# Changing a minibinder against a fission yeast hydrolase, one residue at a time

A leucine on a β-strand marks this site on the probable 5-hydroxyisourate hydrolase of Schizosaccharomyces pombe, offering a greasy surface near a histidine and an arginine. The starting design, a 66-residue minibinder, laid its first helix across it. All structures and binding outcomes here were computed, and none came from an assay.

Target sequence: MASNPPQPQGPALTAHILNTMSGIPAAGVQVALFKLNESPTPSQQFIATTETNANGRVTSWNVDLSTVESGIYTFRFETGAYFDSLGVTSFYPYVEMAVRINKGQHYHIPLLLAPYGYTTYRGS

Starting binder: QPRLIRIVPYFDLDPDSDEFFDALARTIQALRRLGYETVDVALDPDDEEGGGSVEVIIIVKPRYSQ

A model of the two together, with the target as the first chain:
């Protein structure tokens, strides 16, 4: 007896971090994912954690996220610890991004990361 | 004061794609090998409401100690 929902390839939420100071993907960056629960009182629920691989990518999580419920999620990237490991002074102790997710879609979160600035984007 | 140089590469690539990310990484690495340090990378939405393309702007300066 098997369920046959749509089968996305890999987790619904992925990321890619580029160190723009060096042009080298940011490997070993710890990442946590939270979901906003709005009722009865707004709170952040921890969902999962992972780290970027040698290519600076999040391709898996410590739990199965091949599907996720719709909602507002926050990615927390431990960028300060990453730059500390390189002996580089950085301004931000971490970077958080809140995103709106719709169930059944895949989202890729790029982070262009420098010690004193960062850029993220969503193409249209 | 250091001279900032504005580099506008042409990427005919989806900015959400891995190919775009890799092209940007290679461009930054090439600029670094040519003696430039990247100060900023910005994405300038030109007519993104209609097309999904963005202009990539890389701000660099000569890499030197001082």
């Amino acid at each position: 007896m098997a369920s046959n929902p749509p089968q996305p390839q890999g987790p619904a939420l992925t990321a890619h971090i580029l160190n723009t100071m060096s042009g080298i993907p940011a490997a070993g960056v710890q990442v946590a994912l939270f979901k906003l629960n709005e009722s009865p009182t707004p709170s952040q629920q921890f969902i999962a954690t992972t780290e970027t691989n040698a290519n600076g990518r999040v391709t898996s999580w410590n739990v199965d996220l091949s599907t996720v419920e719709s909602g507002i999620y926050t990615f927390r990237f431990e960028t300060g610890a990453y730059f500390d490991s390189l002996g580089v002074t950085s301004f931000y102790p971490y970077v958080e991004m809140a995103v709106r997710i719709n169930k059944g879609q895949h989202y890729h979160i790029p982070l262009l990361l420098a010690p004193y600035g960062y850029t993220t984007y969503r193409g249209s | 004061q250091p001279r900032l140089i504005r580099i506008v590469p042409y990427f005919d690539l989806d900015p959400d794609s891995d190919e775009f990310f890799d092209a940007l990484a290679r461009t930054i690495q090439a600029l670094r090998r040519l003696g430039y340090e990247t100060v900023d990378v910005a994405l300038d939405p030109d007519d993104e409401e209609g097309g999904g393309s963005v202009e990539v702007i890389i701000i660099v300066k000569p890499r030197y100690s001082q």

## 1. Arg32Ala

In the Arg32Ala mutant, the predicted interaction with the target was preserved. Arg32, on the binder's first helix, had hydrogen-bonded to the backbone of target Met21 and rested against target Ser22. Alanine made no lasting contact, while binder Asp16 gained a hydrogen bond to target Ser124. The arginine seemed dispensable, but the starting design remained the current lead.

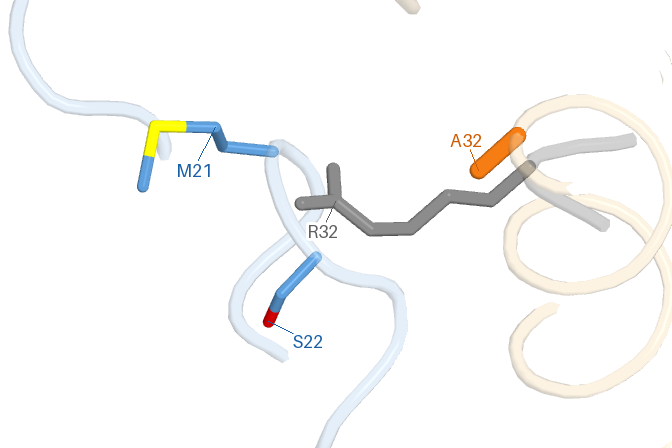
Arg32Ala beside target Met21 and Ser22, with the old side chain gray, the new one orange and target residues blue. In every panel, a dashed line is a polar contact in that particular model; the discussion ignores those that don't recur across predictions.

## 2. Ile28Tyr

The Ile28Tyr form was predicted to grip the target about as tightly. On the first helix, isoleucine had touched target Thr20 and Gly23, whereas tyrosine reached Leu18 and Thr20. Contacts appeared elsewhere, but binder Leu24 lost target Leu18 and binder Phe21 lost target Leu112, so gains and losses may have cancelled. The change was not kept.

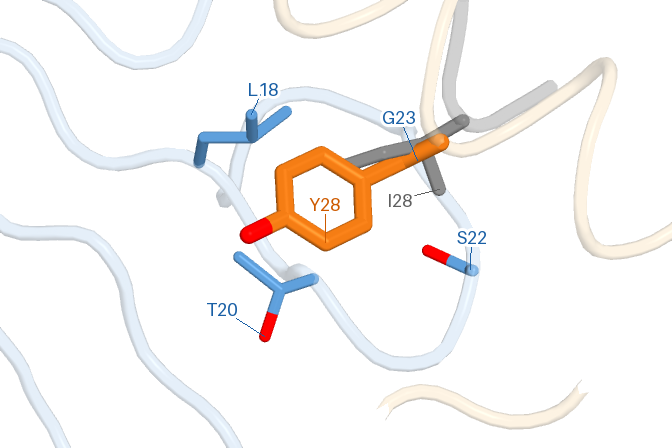
Ile28Tyr with target Leu18, Thr20, Ser22 and Gly23.

## 3. Phe21Met

The computed outcome of Phe21Met for engagement of the target was an improvement. From the first helix, phenylalanine had covered target His16, Ile17, Leu18, Pro110 and Leu112. Methionine retained only His16, Leu18 and Leu112, so broader contact was not the explanation. Its flexible side chain may have settled onto this largely hydrophobic patch more comfortably than a rigid ring. This mutant became the current lead.

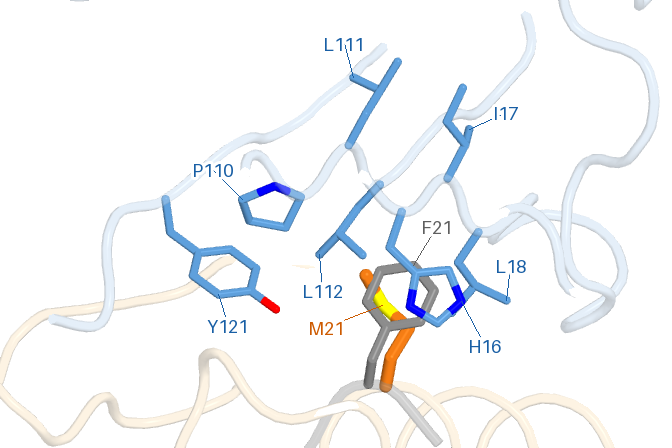
Phe21Met among target residues including His16, Ile17, Leu18, Pro110 and Leu112.

## 4. Pro15Gly

With Pro15Gly, the modelled interaction held steady. The backbone of this binder loop position traded a hydrogen bond to target Tyr121 for one to Ser124. Binder Asp16 lost its bonds to the backbone of target Gly123 and Ser124, while binder Ser17 gained one to target His108. The looser loop apparently found an equivalent arrangement, and proline stayed.

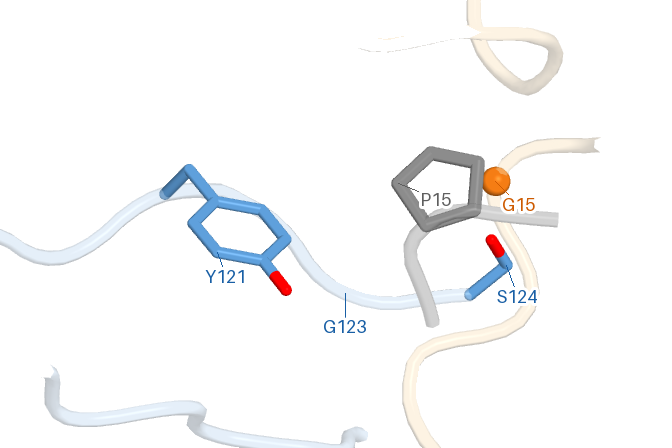
Pro15Gly near target Tyr121, Gly123 and Ser124.

## 5. Ala25Leu

The Ala25Leu form was expected to hold the target less tightly. Alanine, in the middle of the first helix, had sat directly against target Leu18. With leucine there, the binder could not be placed reliably, which suggested too little room for a larger side chain. The current lead was unchanged.

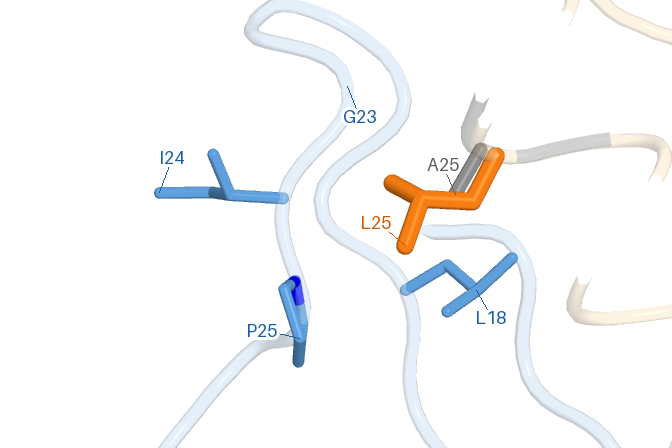
Ala25Leu with target Leu18, Gly23, Ile24 and Pro25.

## 6. Val41Asn

For predicted engagement of the target, Val41Asn was a loss. Valine, on the binder's second strand, had nestled against target Thr20 and Leu112, with its backbone hydrogen-bonded to target Thr119. The mutant gave no trustworthy bound arrangement. Burying an amide beside a leucine costs favorable contacts with water, a plausible reason for the decline. Valine was retained.

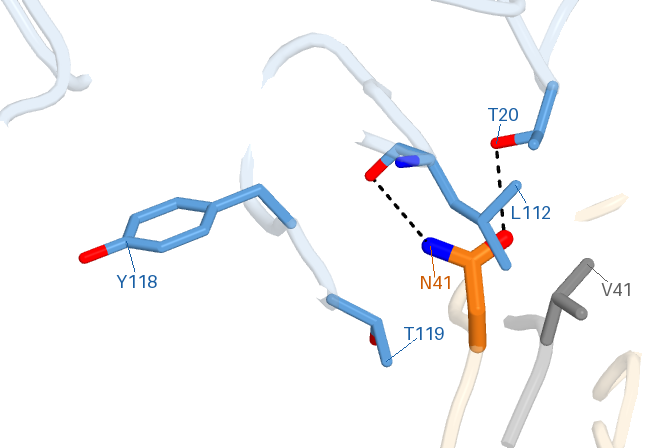
Val41Asn beside target Thr20, Leu112, Tyr118 and Thr119.

## 7. Met21Leu

In the Met21Leu mutant, the computed interaction was weakened. Binder Met21 had lain on target His16, Leu18 and Leu112, and with leucine the binder's position became uncertain. Since phenylalanine, methionine and leucine are all hydrophobic, shape probably mattered: short, branched leucine may have lacked the reach of the other two. Methionine stayed.

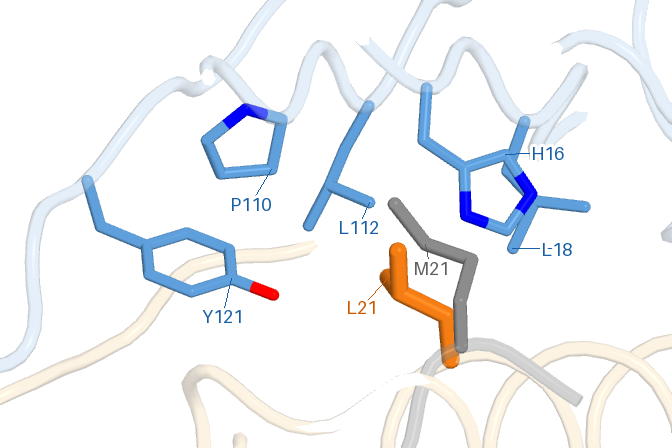
Met21Leu with target His16, Leu18, Pro110, Leu112 and Tyr121.

## 8. Glu48Asp

The Glu48Asp form bound about as tightly in the prediction. Neither acid made lasting contact with the target from this binder loop, so shortening the side chain presumably mattered little. New contacts elsewhere, including a hydrogen bond from binder Asp18 to target His16, brought no clear benefit, and the change was set aside.

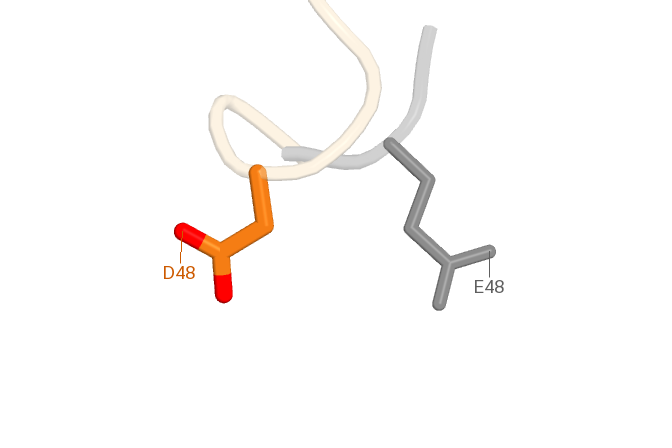
Glu48Asp, with no target residue close enough to draw.

## 9. Ala25Gly

Ala25Gly brought an improvement in modelled engagement. Alanine had pressed on target Leu18, whereas glycine only grazed Leu18 and Gly23. Glycine usually destabilizes a helix, but removing the methyl group may have let this one sit more easily against the target, consistent with the poorer result for leucine. The current lead now carried Phe21Met and Ala25Gly.

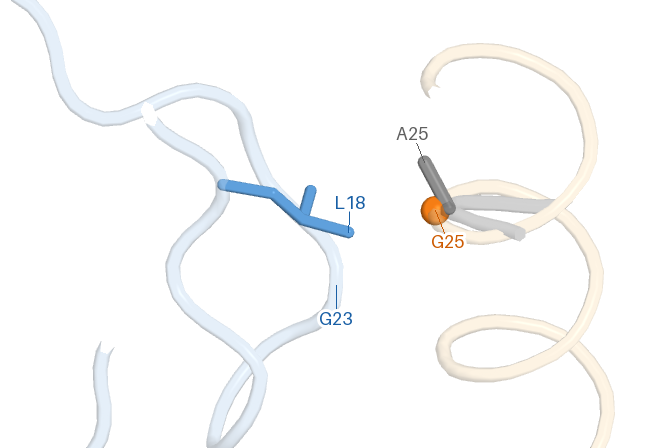
Ala25Gly next to target Leu18 and Gly23.

## 10. Ile28Tyr

When Ile28Tyr was made in this new lead, the predicted interaction was greatly weakened. Tyrosine again exchanged target Gly23 for Leu18 while keeping Thr20. This time binder Met21 lost target Pro110, binder Arg32 lost target Ser22, and binder Val41 slid from target Thr20 to Thr119.

The same change had been neutral in the starting design. Perhaps the helix bearing Met21 and Gly25 left less slack for a bulky ring, although neither change was isolated as the cause. Isoleucine stayed.

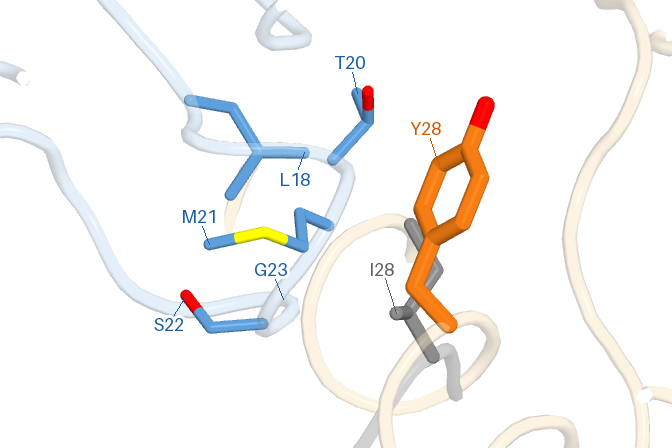
Ile28Tyr with target Leu18, Thr20, Met21, Ser22 and Gly23.

## 11. Phe20Leu

The Phe20Leu form was predicted to grip less tightly. Both side chains merely brushed target Tyr121 from the first helix, so direct contact explained little. Nearby, binder Pro15 lost its hydrogen bond to target Tyr121, and binder Asp16 lost one to target Gly123 while gaining contact with Ser124. The ring may have helped position that binder loop, and it was retained.

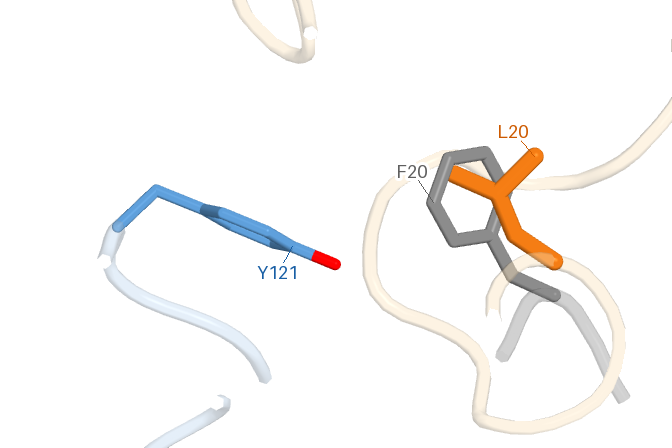
Phe20Leu beside target Tyr121.

## 12. Asp18His

The outcome of Asp18His for computed engagement was essentially no change. Aspartate, early in the first helix, had formed a salt bridge with target Arg57 and a hydrogen bond with target His16. Histidine lay against both and hydrogen-bonded to both, which may have compensated for the lost charge pair. The current lead kept aspartate.

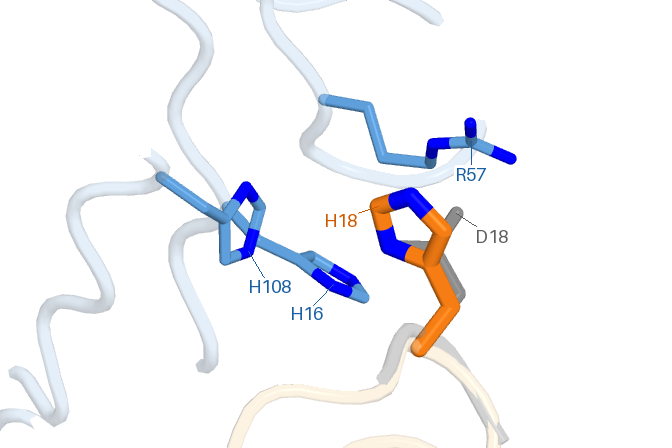
Asp18His with target His16, Arg57 and His108.

## 13. Asp22Asn

In the Asp22Asn mutant, the expected interaction was maintained. This first-helix aspartate had paired with target Arg57 in the starting design, but in the current lead it only skimmed target His16. Asparagine made no persistent contact, so the charge seemed to contribute little by then. The change was not adopted.

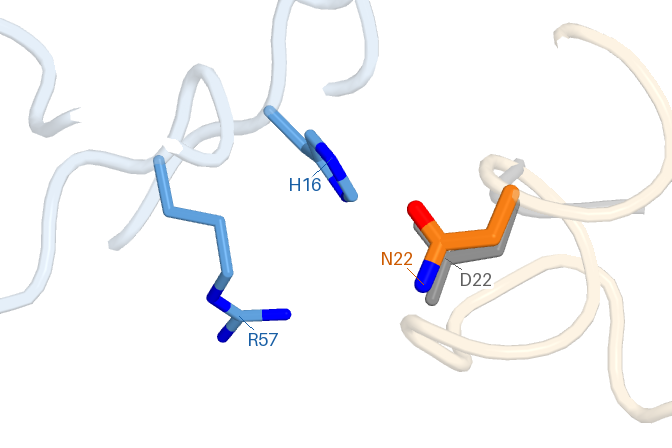
Asp22Asn near target His16 and Arg57.

## 14. Arg3Pro

The Arg3Pro form gripped the target more tightly in the model. Neither residue had a stable target contact from this loop near the binder's N-terminus, although binder Met21 gained contact with target Ile17. Proline could have stiffened the start of the chain, but the contacts did not really explain the gain. Arg3Pro joined Phe21Met and Ala25Gly in the current lead.

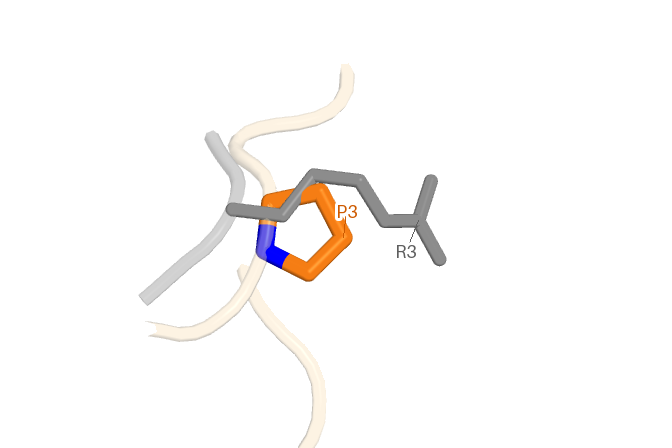
Arg3Pro, with no target residue near enough to show.

## 15. Gln29Arg

For predicted engagement, Gln29Arg made no real difference. From the first helix, both residues leaned on target Gly23 and hydrogen-bonded to its backbone, suggesting that either long donor would serve. Binder Arg32 lost its bond to target Met21, while binder Leu43 and Val54 picked up contacts. Glutamine stayed.

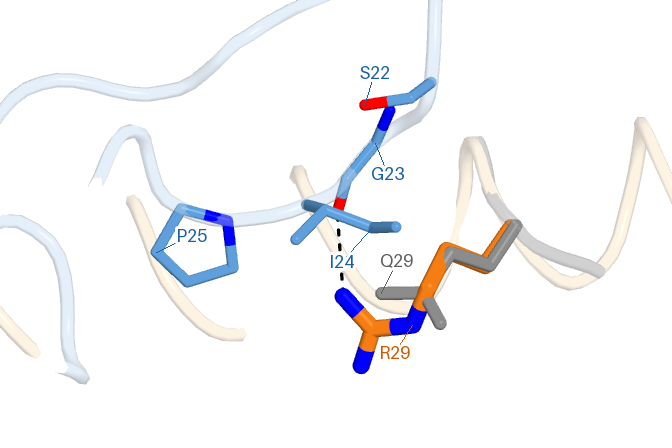
Gln29Arg with target Ser22, Gly23, Ile24 and Pro25.

## 16. Glu55Arg

In the Glu55Arg mutant, the modelled interaction was preserved. Neither side chain engaged the target from the binder's third strand, probably why reversing the charge was tolerated. Binder Met21 lost target Ile17 and binder Arg32 lost its bond to the target backbone, without evident cost. The current lead stood.

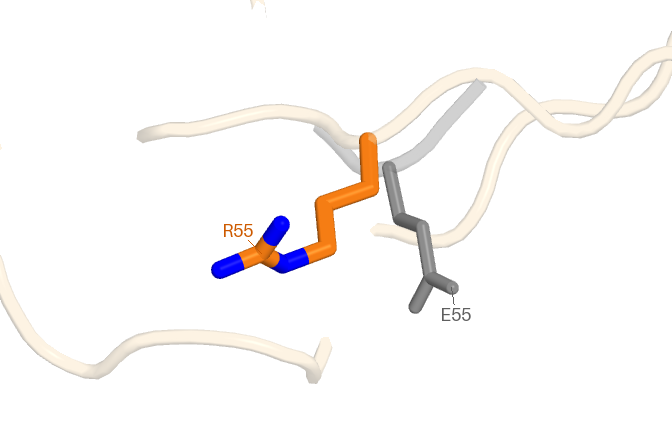
Glu55Arg, with no target residue within drawing range.

## 17. Val41Gln

The Val41Gln form was computed to hold the target less tightly. Glutamine kept valine's contacts with target Thr20 and Leu112 and added hydrogen bonds to Thr20 and the Leu112 backbone. Binder Thr38 also gained contacts, but on the helix, binder Met21, Leu24 and Arg32 lost contacts with target Pro110, Leu112 and Met21, respectively. As with asparagine, an amide seemed a poor substitute for a compact hydrophobic group, and valine stayed.

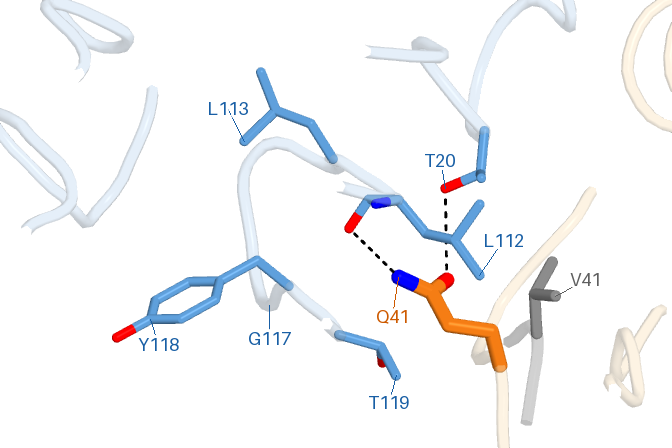
Val41Gln among target residues including Thr20, Leu112 and Thr119.

## 18. Gly25Tyr

The outcome of Gly25Tyr for predicted engagement was a large loss. Glycine had made only glancing contact with target Leu18 and Gly23, and with tyrosine no convincing complex emerged. The ring probably kept the helix from lying against the target, in line with glycine outperforming alanine and alanine outperforming leucine. The change was discarded.

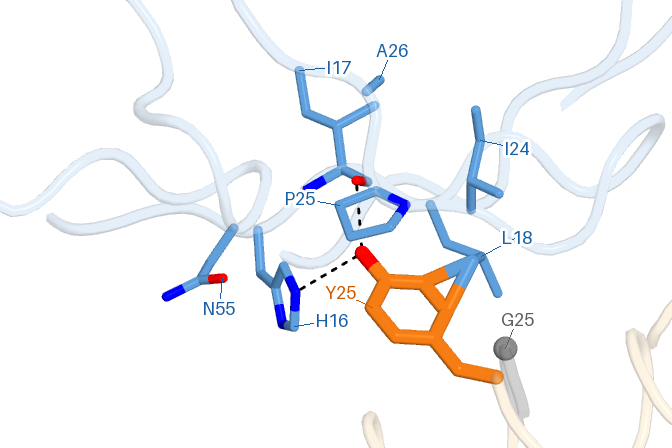
Gly25Tyr among target residues including His16, Leu18, Ile24 and Pro25.

## What the predictions favor against this target

The best design overall combined Arg3Pro, Phe21Met and Ala25Gly. It was predicted to bind far better than the start, with moderate confidence in the modelled interface.

Final binder: QPPLIRIVPYFDLDPDSDEFMDALGRTIQALRRLGYETVDVALDPDDEEGGGSVEVIIIVKPRYSQ

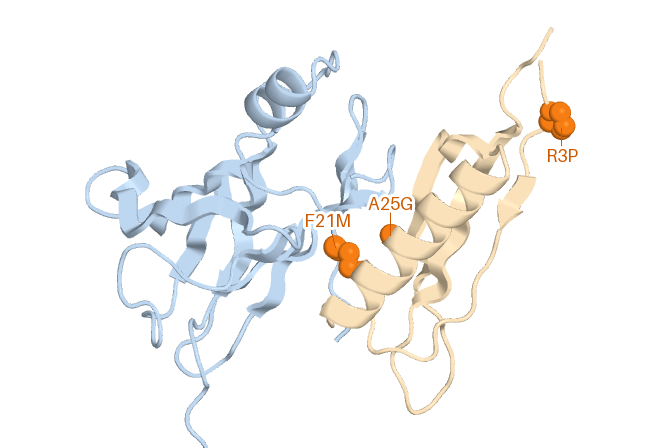
The final complex, with the target pale blue, the binder pale orange and the side chains that differ from the start as orange spheres.

The predictions favored a helix lying close across target Leu18 and Leu112. Binder position 21 did best with flexible, hydrophobic methionine, which in the final model spanned target His16, Ile17, Leu18, Pro110 and Leu112, with binder Leu24 alongside. Position 25 did best with no side chain at all. Compact, nonpolar Ile28 and Val41 on the binder suited the area around target Thr20, and aromatic Phe20 was preferred to leucine beside target Tyr121. Binder Pro3 helped for reasons that remained unclear.

The polar rim was more forgiving. Binder Pro15 and Asp16 met the target's C-terminal tail, Asp18 met target His16 and Arg57, and Gln29 and Arg32 bonded to the target backbone, yet the changes tried among these were neutral. The predictions argued against bulk at binder position 25, leucine at 20 or 21, amides at 41, and tyrosine at 28 once Met21 and Gly25 were in place.